# Shaping a helical minibinder against a secreted protein

A glutamate stands out on this face of the target, a negative charge beside a stretch of leucine, isoleucine and valine side chains. The target is a secreted protein, possibly a single domain of it, and its partner is a 63-residue minibinder with three helices. Every structure and outcome here reflects a computed view of the interface rather than a laboratory measurement.

Target sequence: MQQTEFPFILPQGYLDSEGNTHREGIMRLSTAYDEIAPIRDPRVQKNPGYLVIILLARTIVQLGTLDQINTKIIEGLFSGDLVYLQDFYQRINQNGHSRLRVACPHCDGEFEVETIPVGE

Starting binder: SRARELALLRPFLKFALFLLKRIYAATGKEDTKRAIEEISRALERREYYEGLRAFERYLRARA

Structure prediction before any mutation:
């Protein structure tokens, strides 16, 4: 059984228009589609940093009591919270049970990729 | 400020590299491999704007 949703607590928290601060949230694991699809988004083409905004908006399933998590919410985060979430995203998607070293077919070296453990 | 901009650029490039490695594992595309190599080298050398330009080239090729 694999855990697919992971709770987090933002260092500063999202401040909504009513003055409420939202710190507790839940992020789900991303899929290959989640990571490939945003590359063609015009906003990413104009500003590569927007890739982070889209990925976090797609994968954060809960933040405080907010009704919906969209790119406007993520754009409104304090920068420290954004960097925290970038790190958190990487940590949960590394799948800490196993890592594969992949020989690139067309380069001289290897690099590690994160995998989801499979029963053997 | 410029200093704040650079402080955010390094985490972003590490994030981008993480994603490219996962995309490469799924697709095996040569241009993705080249971007991984360029960005990795840029991070090792602390040439963060070079790393950003390499990622921008990758994105434009897929527009």

Each trial makes substitutions in the template, the best binder so far, and is compared with it.

## 1. F to W at position 12, L to F at position 59

In the presence of these substitutions, predicted binding appears greatly diminished. In the binder's first helix, W12 keeps the contacts with target P48, G49 and V52 and adds a hydrogen bond to the G49 backbone. In its third helix, F59 still meets target I39 and V44 but loses P48 and a backbone hydrogen bond to Q45. Binder L52 and F55 each lose a contact too. Extra bulk may unseat the third helix, though either substitution could be responsible.

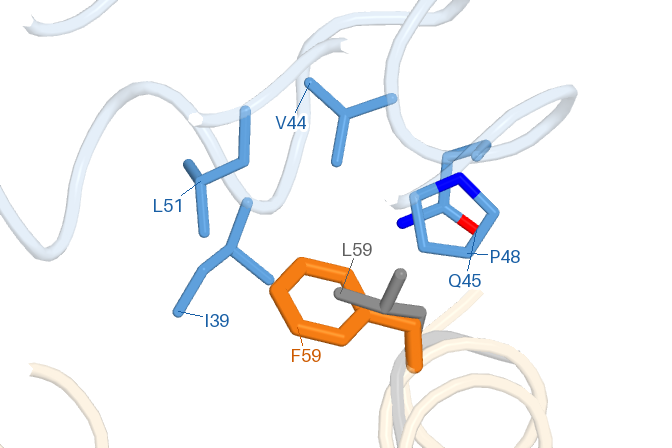
L (gray) to F (orange) at position 59, with target I39, V44, Q45 and P48 in blue. Throughout, dashed lines are the polar contacts of just the one model drawn; the text counts only contacts that most of the models share.

## 2. F to N at position 15, R to Y at position 62

Predicted binding after these substitutions is much weaker. In the template, F15 nestles among target V52, L55, Q86, Y89 and Q90, while binder R62 rests on target I39. The variant cannot be placed reliably. A small polar amide probably fills the phenyl ring's space poorly, but its effect is not isolated.

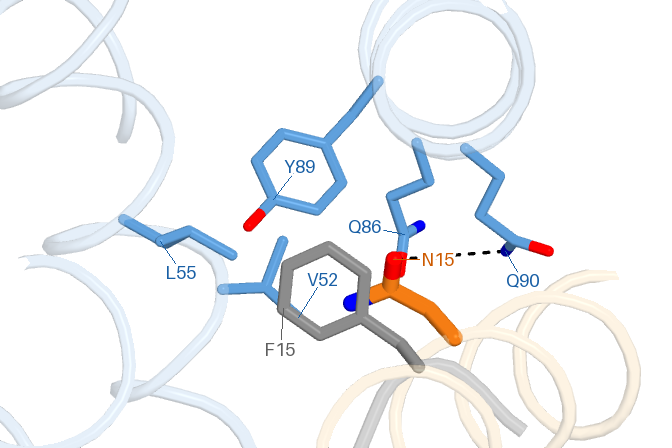
F to N at position 15, with target V52, L55, Q86, Y89 and Q90.

## 3. F to T at position 18

For the T18 variant, computed affinity declines sharply. The phenylalanine spans target Y89, Q90, N93 and Q94, whereas threonine reaches only Q90. The binder shifts, shedding contacts at its positions 15, 21 and 52. A short side chain seems unable to cover this broad patch at the end of a target helix.

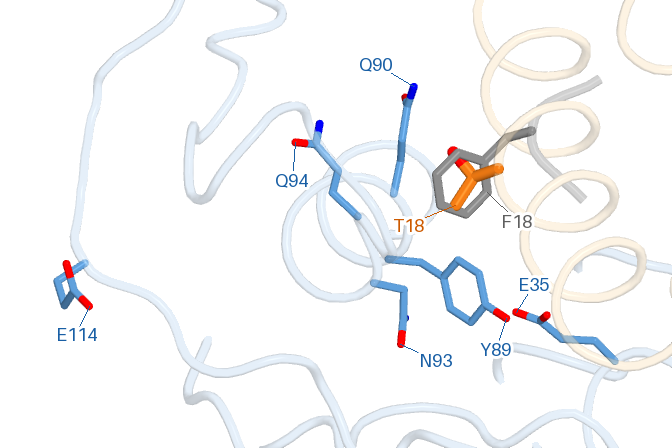
F to T at position 18, with target Y89, Q90, N93 and Q94.

## 4. E to Q at position 30, A to L at position 63

This pair is expected to leave the strength of the complex about unchanged. Binder position 30, in the second helix, has no lasting contact in either form, and the terminal leucine lies against target Q45 as alanine does. Binder K21 parts from target F111 without evident cost.

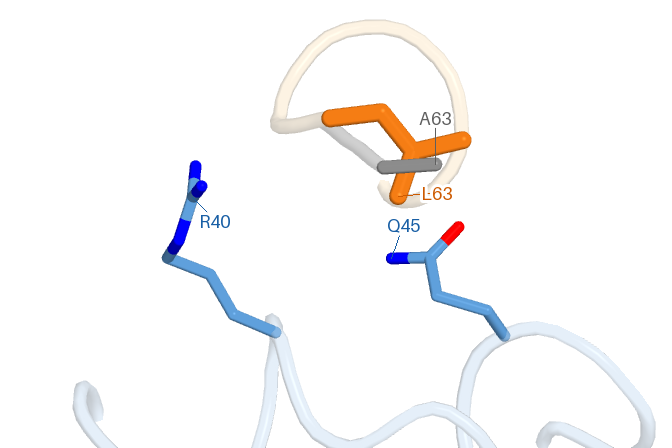
A to L at position 63, with target R40 and Q45.

## 5. K to F at position 21, R to Q at position 22

The prediction is that these substitutions weaken binding. Binder R22 forms a salt bridge with target E35 and hydrogen bonds to S30 and the N93 backbone. Glutamine, shorter and neutral, merely rests against E35. Binder position 21 trades target F111 for a glancing touch on E114, and the binder shifts, its R4 gaining a hydrogen bond to target S79. The lost arginine network is a plausible cause, though F21 may contribute.

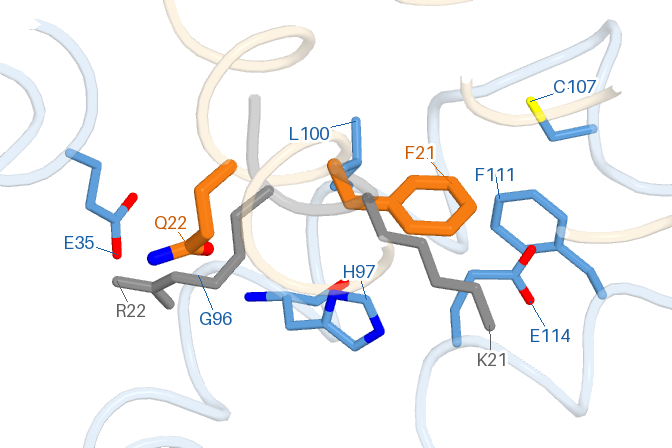
R to Q at position 22 and K to F at position 21, with target E35, F111 and E114.

## 6. K to F at position 33

With phenylalanine here, modelled binding appears essentially unaffected. From the binder's second helix, lysine touches target C107, while the ring instead meets C104, P105 and F111. The added hydrophobic contact brings no clear gain, and the starting design remains the template.

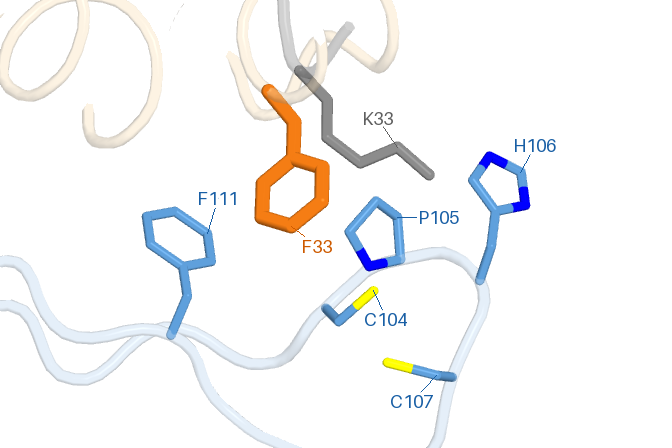
K to F at position 33, with target C104, P105, C107 and F111.

## 7. L to R at position 8, L to E at position 59

Binding after these substitutions is predicted to be far weaker, and no dependable arrangement of the complex emerges. In the template, L8 only grazes target S79 and V83, whereas binder L59 sits among target I39, V44 and P48. Burying a carboxylate in that nonpolar patch is probably costly, although the arginine may also matter.

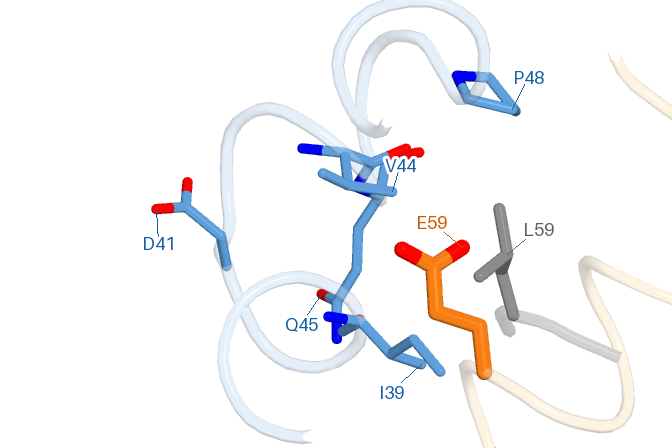
L to E at position 59, with target I39, V44, Q45 and P48.

## 8. L to P at position 59

For the P59 variant, predicted affinity falls steeply. Its placement is too uncertain to say what replaces leucine's contacts with target I39, V44, Q45 and P48. Proline lacks both leucine's reach and the amide hydrogen that a helix uses, so it may spoil the packing and distort the third helix.

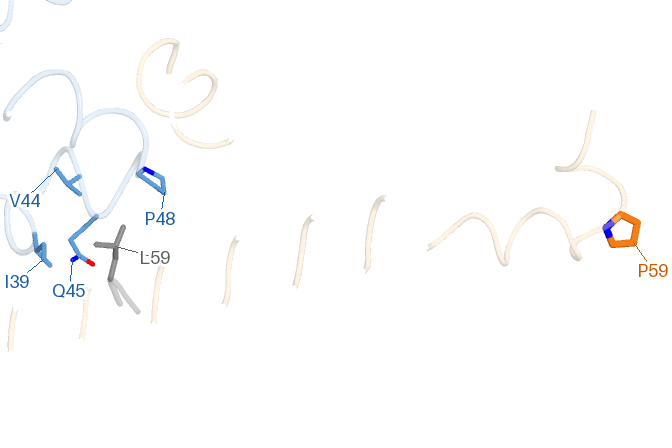
L to P at position 59, laid onto the earlier design's pose, with target I39, V44, Q45 and P48.

## 9. P to V at position 11, R to N at position 62

These substitutions are expected to strengthen the complex greatly. Binder P11 lies against target V83, while valine only brushes V83 and Q86. Likewise, binder R62 rests on target I39, while asparagine skims I39 and R40. These lighter contacts do not explain the gain. Removing a proline may steady the first helix, but neither substitution is tested alone. Both enter the template.

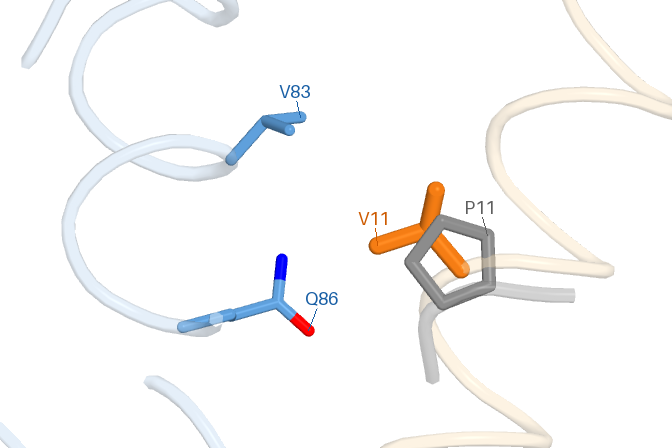
P to V at position 11, with target V83 and Q86.

## 10. F to L at position 15, R to Y at position 22

The expectation is that this pair weakens binding severely. Binder L15 keeps target Q86, Y89 and Q90 but loses V52 and L55. Binder Y22 lies against target A32, E35, H97 and L100 without arginine's salt bridge or hydrogen bonds. New contacts from binder F12, I23 and A25 do not compensate. As in trial 5, the decline accompanies loss of the polar network, which suggests its importance without isolating it.

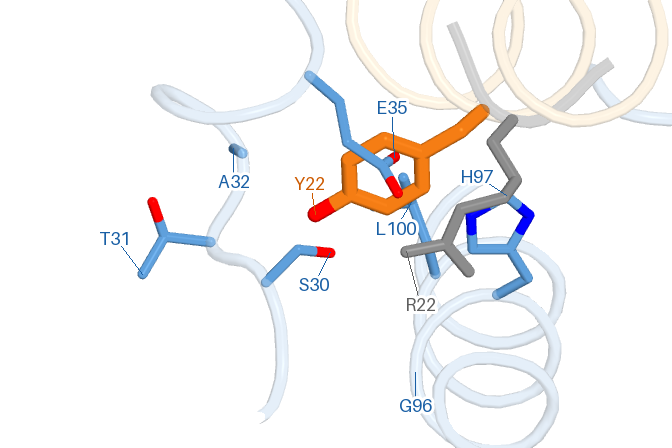
R to Y at position 22, with target S30, A32, E35, H97 and L100.

## 11. F to S at positions 12 and 18

In the presence of both serines, computed binding appears greatly diminished. Binder position 12 gives up target P48, G49 and V52 for a faint contact with Q86, and binder position 18 retains only a trace of contact with target Q90. Binder R22 also loses a hydrogen bond to target S30. Serine is presumably too small to replace the surface that the rings cover.

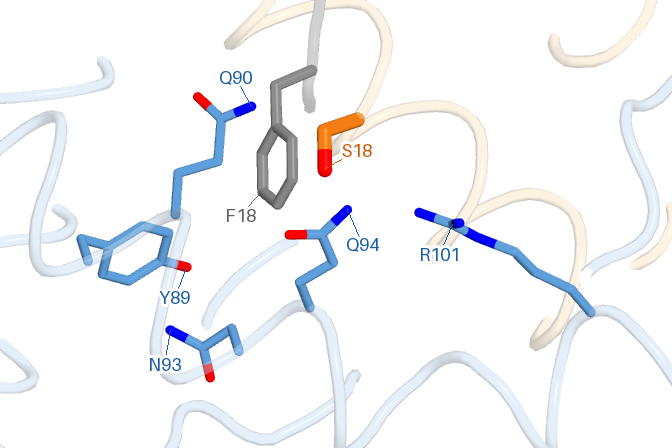
F to S at position 18, with target Y89, Q90, N93 and Q94.

## 12. L to V at position 19

Modelled binding after this substitution is stronger. Valine keeps leucine's contacts with target E35 and L55 and relinquishes L51 and Y89. Its neighbours in the first helix gain, however: binder V11 now presses on target Q86, binder F15 on target L51, and binder I23 on target I39. The smaller side chain may let the helix settle more snugly. V19 joins the template.

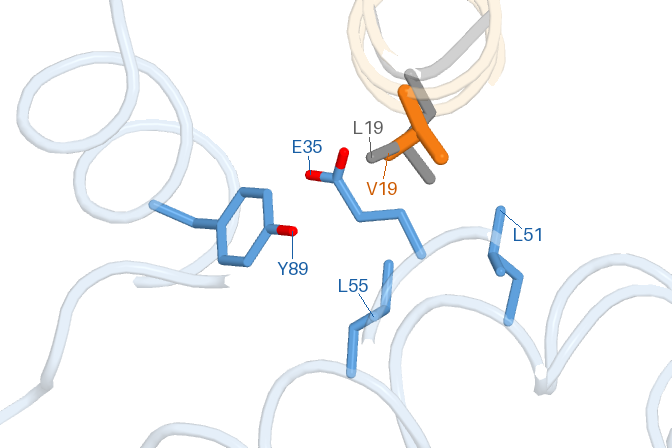
L to V at position 19, with target E35, L51, L55 and Y89.

## 13. F to H at position 18

For the H18 variant, predicted affinity holds roughly steady. Histidine preserves the contacts with target Y89, Q90 and N93, losing only Q94. Set beside threonine and serine, it suggests that this amide-rich patch suits a flat ring, even a polar one. The template keeps F18.

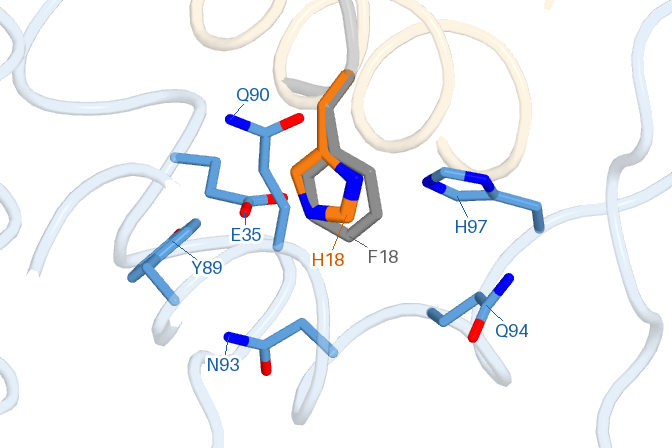
F to H at position 18, the old binder laid onto the new pose, with target Y89, Q90, N93 and Q94.

## 14. R to Y at position 4, I to Y at position 23

The two tyrosines are expected to weaken the complex. Binder Y4 hydrogen bonds to target S79, as arginine does in the current template. Binder Y23 keeps target I36 and I39 but loses E35, and the adjacent binder R22 no longer packs against target N93. A bulky ring may disturb that arginine, though a cost at position 4 cannot be excluded.

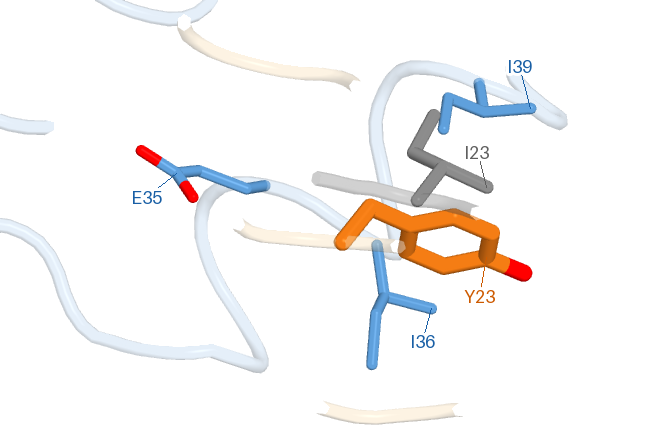
I to Y at position 23, with target E35, I36 and I39.

## 15. T to I at position 27

The prediction is that isoleucine leaves binding much the same. At the end of the binder's first helix, it turns threonine's marginal contact with target I36 into firm packing, while binder F15 loses target Q90. The two effects may offset each other, and the template keeps T27.

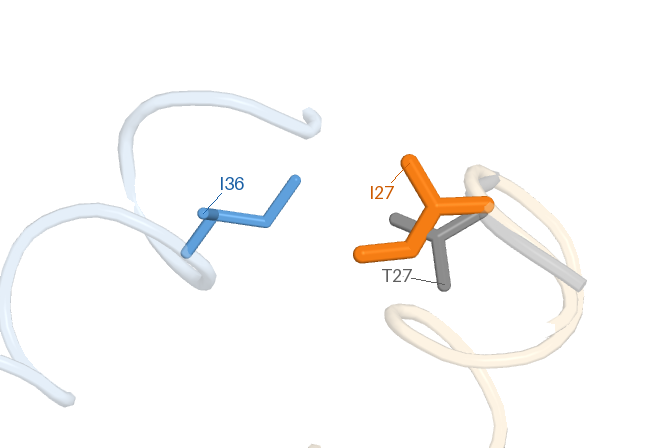
T to I at position 27, with target I36.

## 16. F to M at position 15

With methionine here, predicted binding appears largely unaffected. It retains target Q86, Y89 and Q90 but loses L51, V52 and L55, and binder V19 also parts from target L55. The contacts do not explain this tolerance. Leucine keeps the same partners in trial 10, which hints that the decline there owes much to position 22. The template keeps F15.

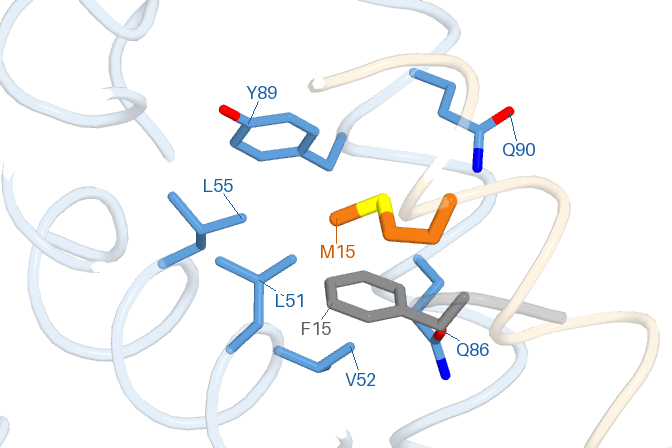
F to M at position 15, with target L51, V52, L55, Q86, Y89 and Q90.

## What the target wants from a binder

The best design is the template from trial 12, predicted to bind far better than the start. It carries P to V at position 11, L to V at position 19 and R to N at position 62.

Final binder: SRARELALLRVFLKFALFVLKRIYAATGKEDTKRAIEEISRALERREYYEGLRAFERYLRANA

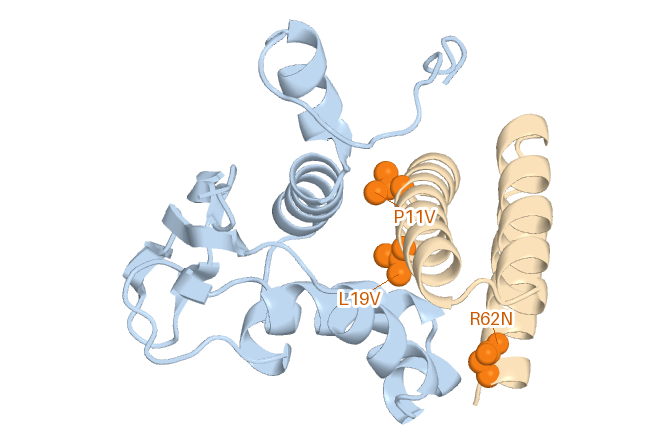
The final complex, with the target pale blue, the binder pale orange and side chains that differ from the start as orange spheres.

The predictions favor an interface carried mainly by the binder's first helix. Position 12 suits phenylalanine, against target P48, G49 and V52. Position 15 takes a large nonpolar side chain, phenylalanine or methionine, and position 18 a ring, phenylalanine or histidine, both beside target Y89 and Q90. Compact valine is preferred to leucine at position 19. Arginine at position 22 answers the charge of target E35, with isoleucine at position 23 alongside. In the third helix, leucine at position 59 fits target I39, V44 and P48. Binder positions 27, 30, 33 and 63 tolerate the substitutions tried.

The clearest things to avoid are a short side chain at position 18 and proline at position 59. Less certainly, because the evidence comes from paired substitutions, the predictions favor keeping binder V11 with N62, retaining R22, and avoiding small polar residues at positions 12 and 15, a negative charge at 59, and extra bulk at 12, 23 and 59.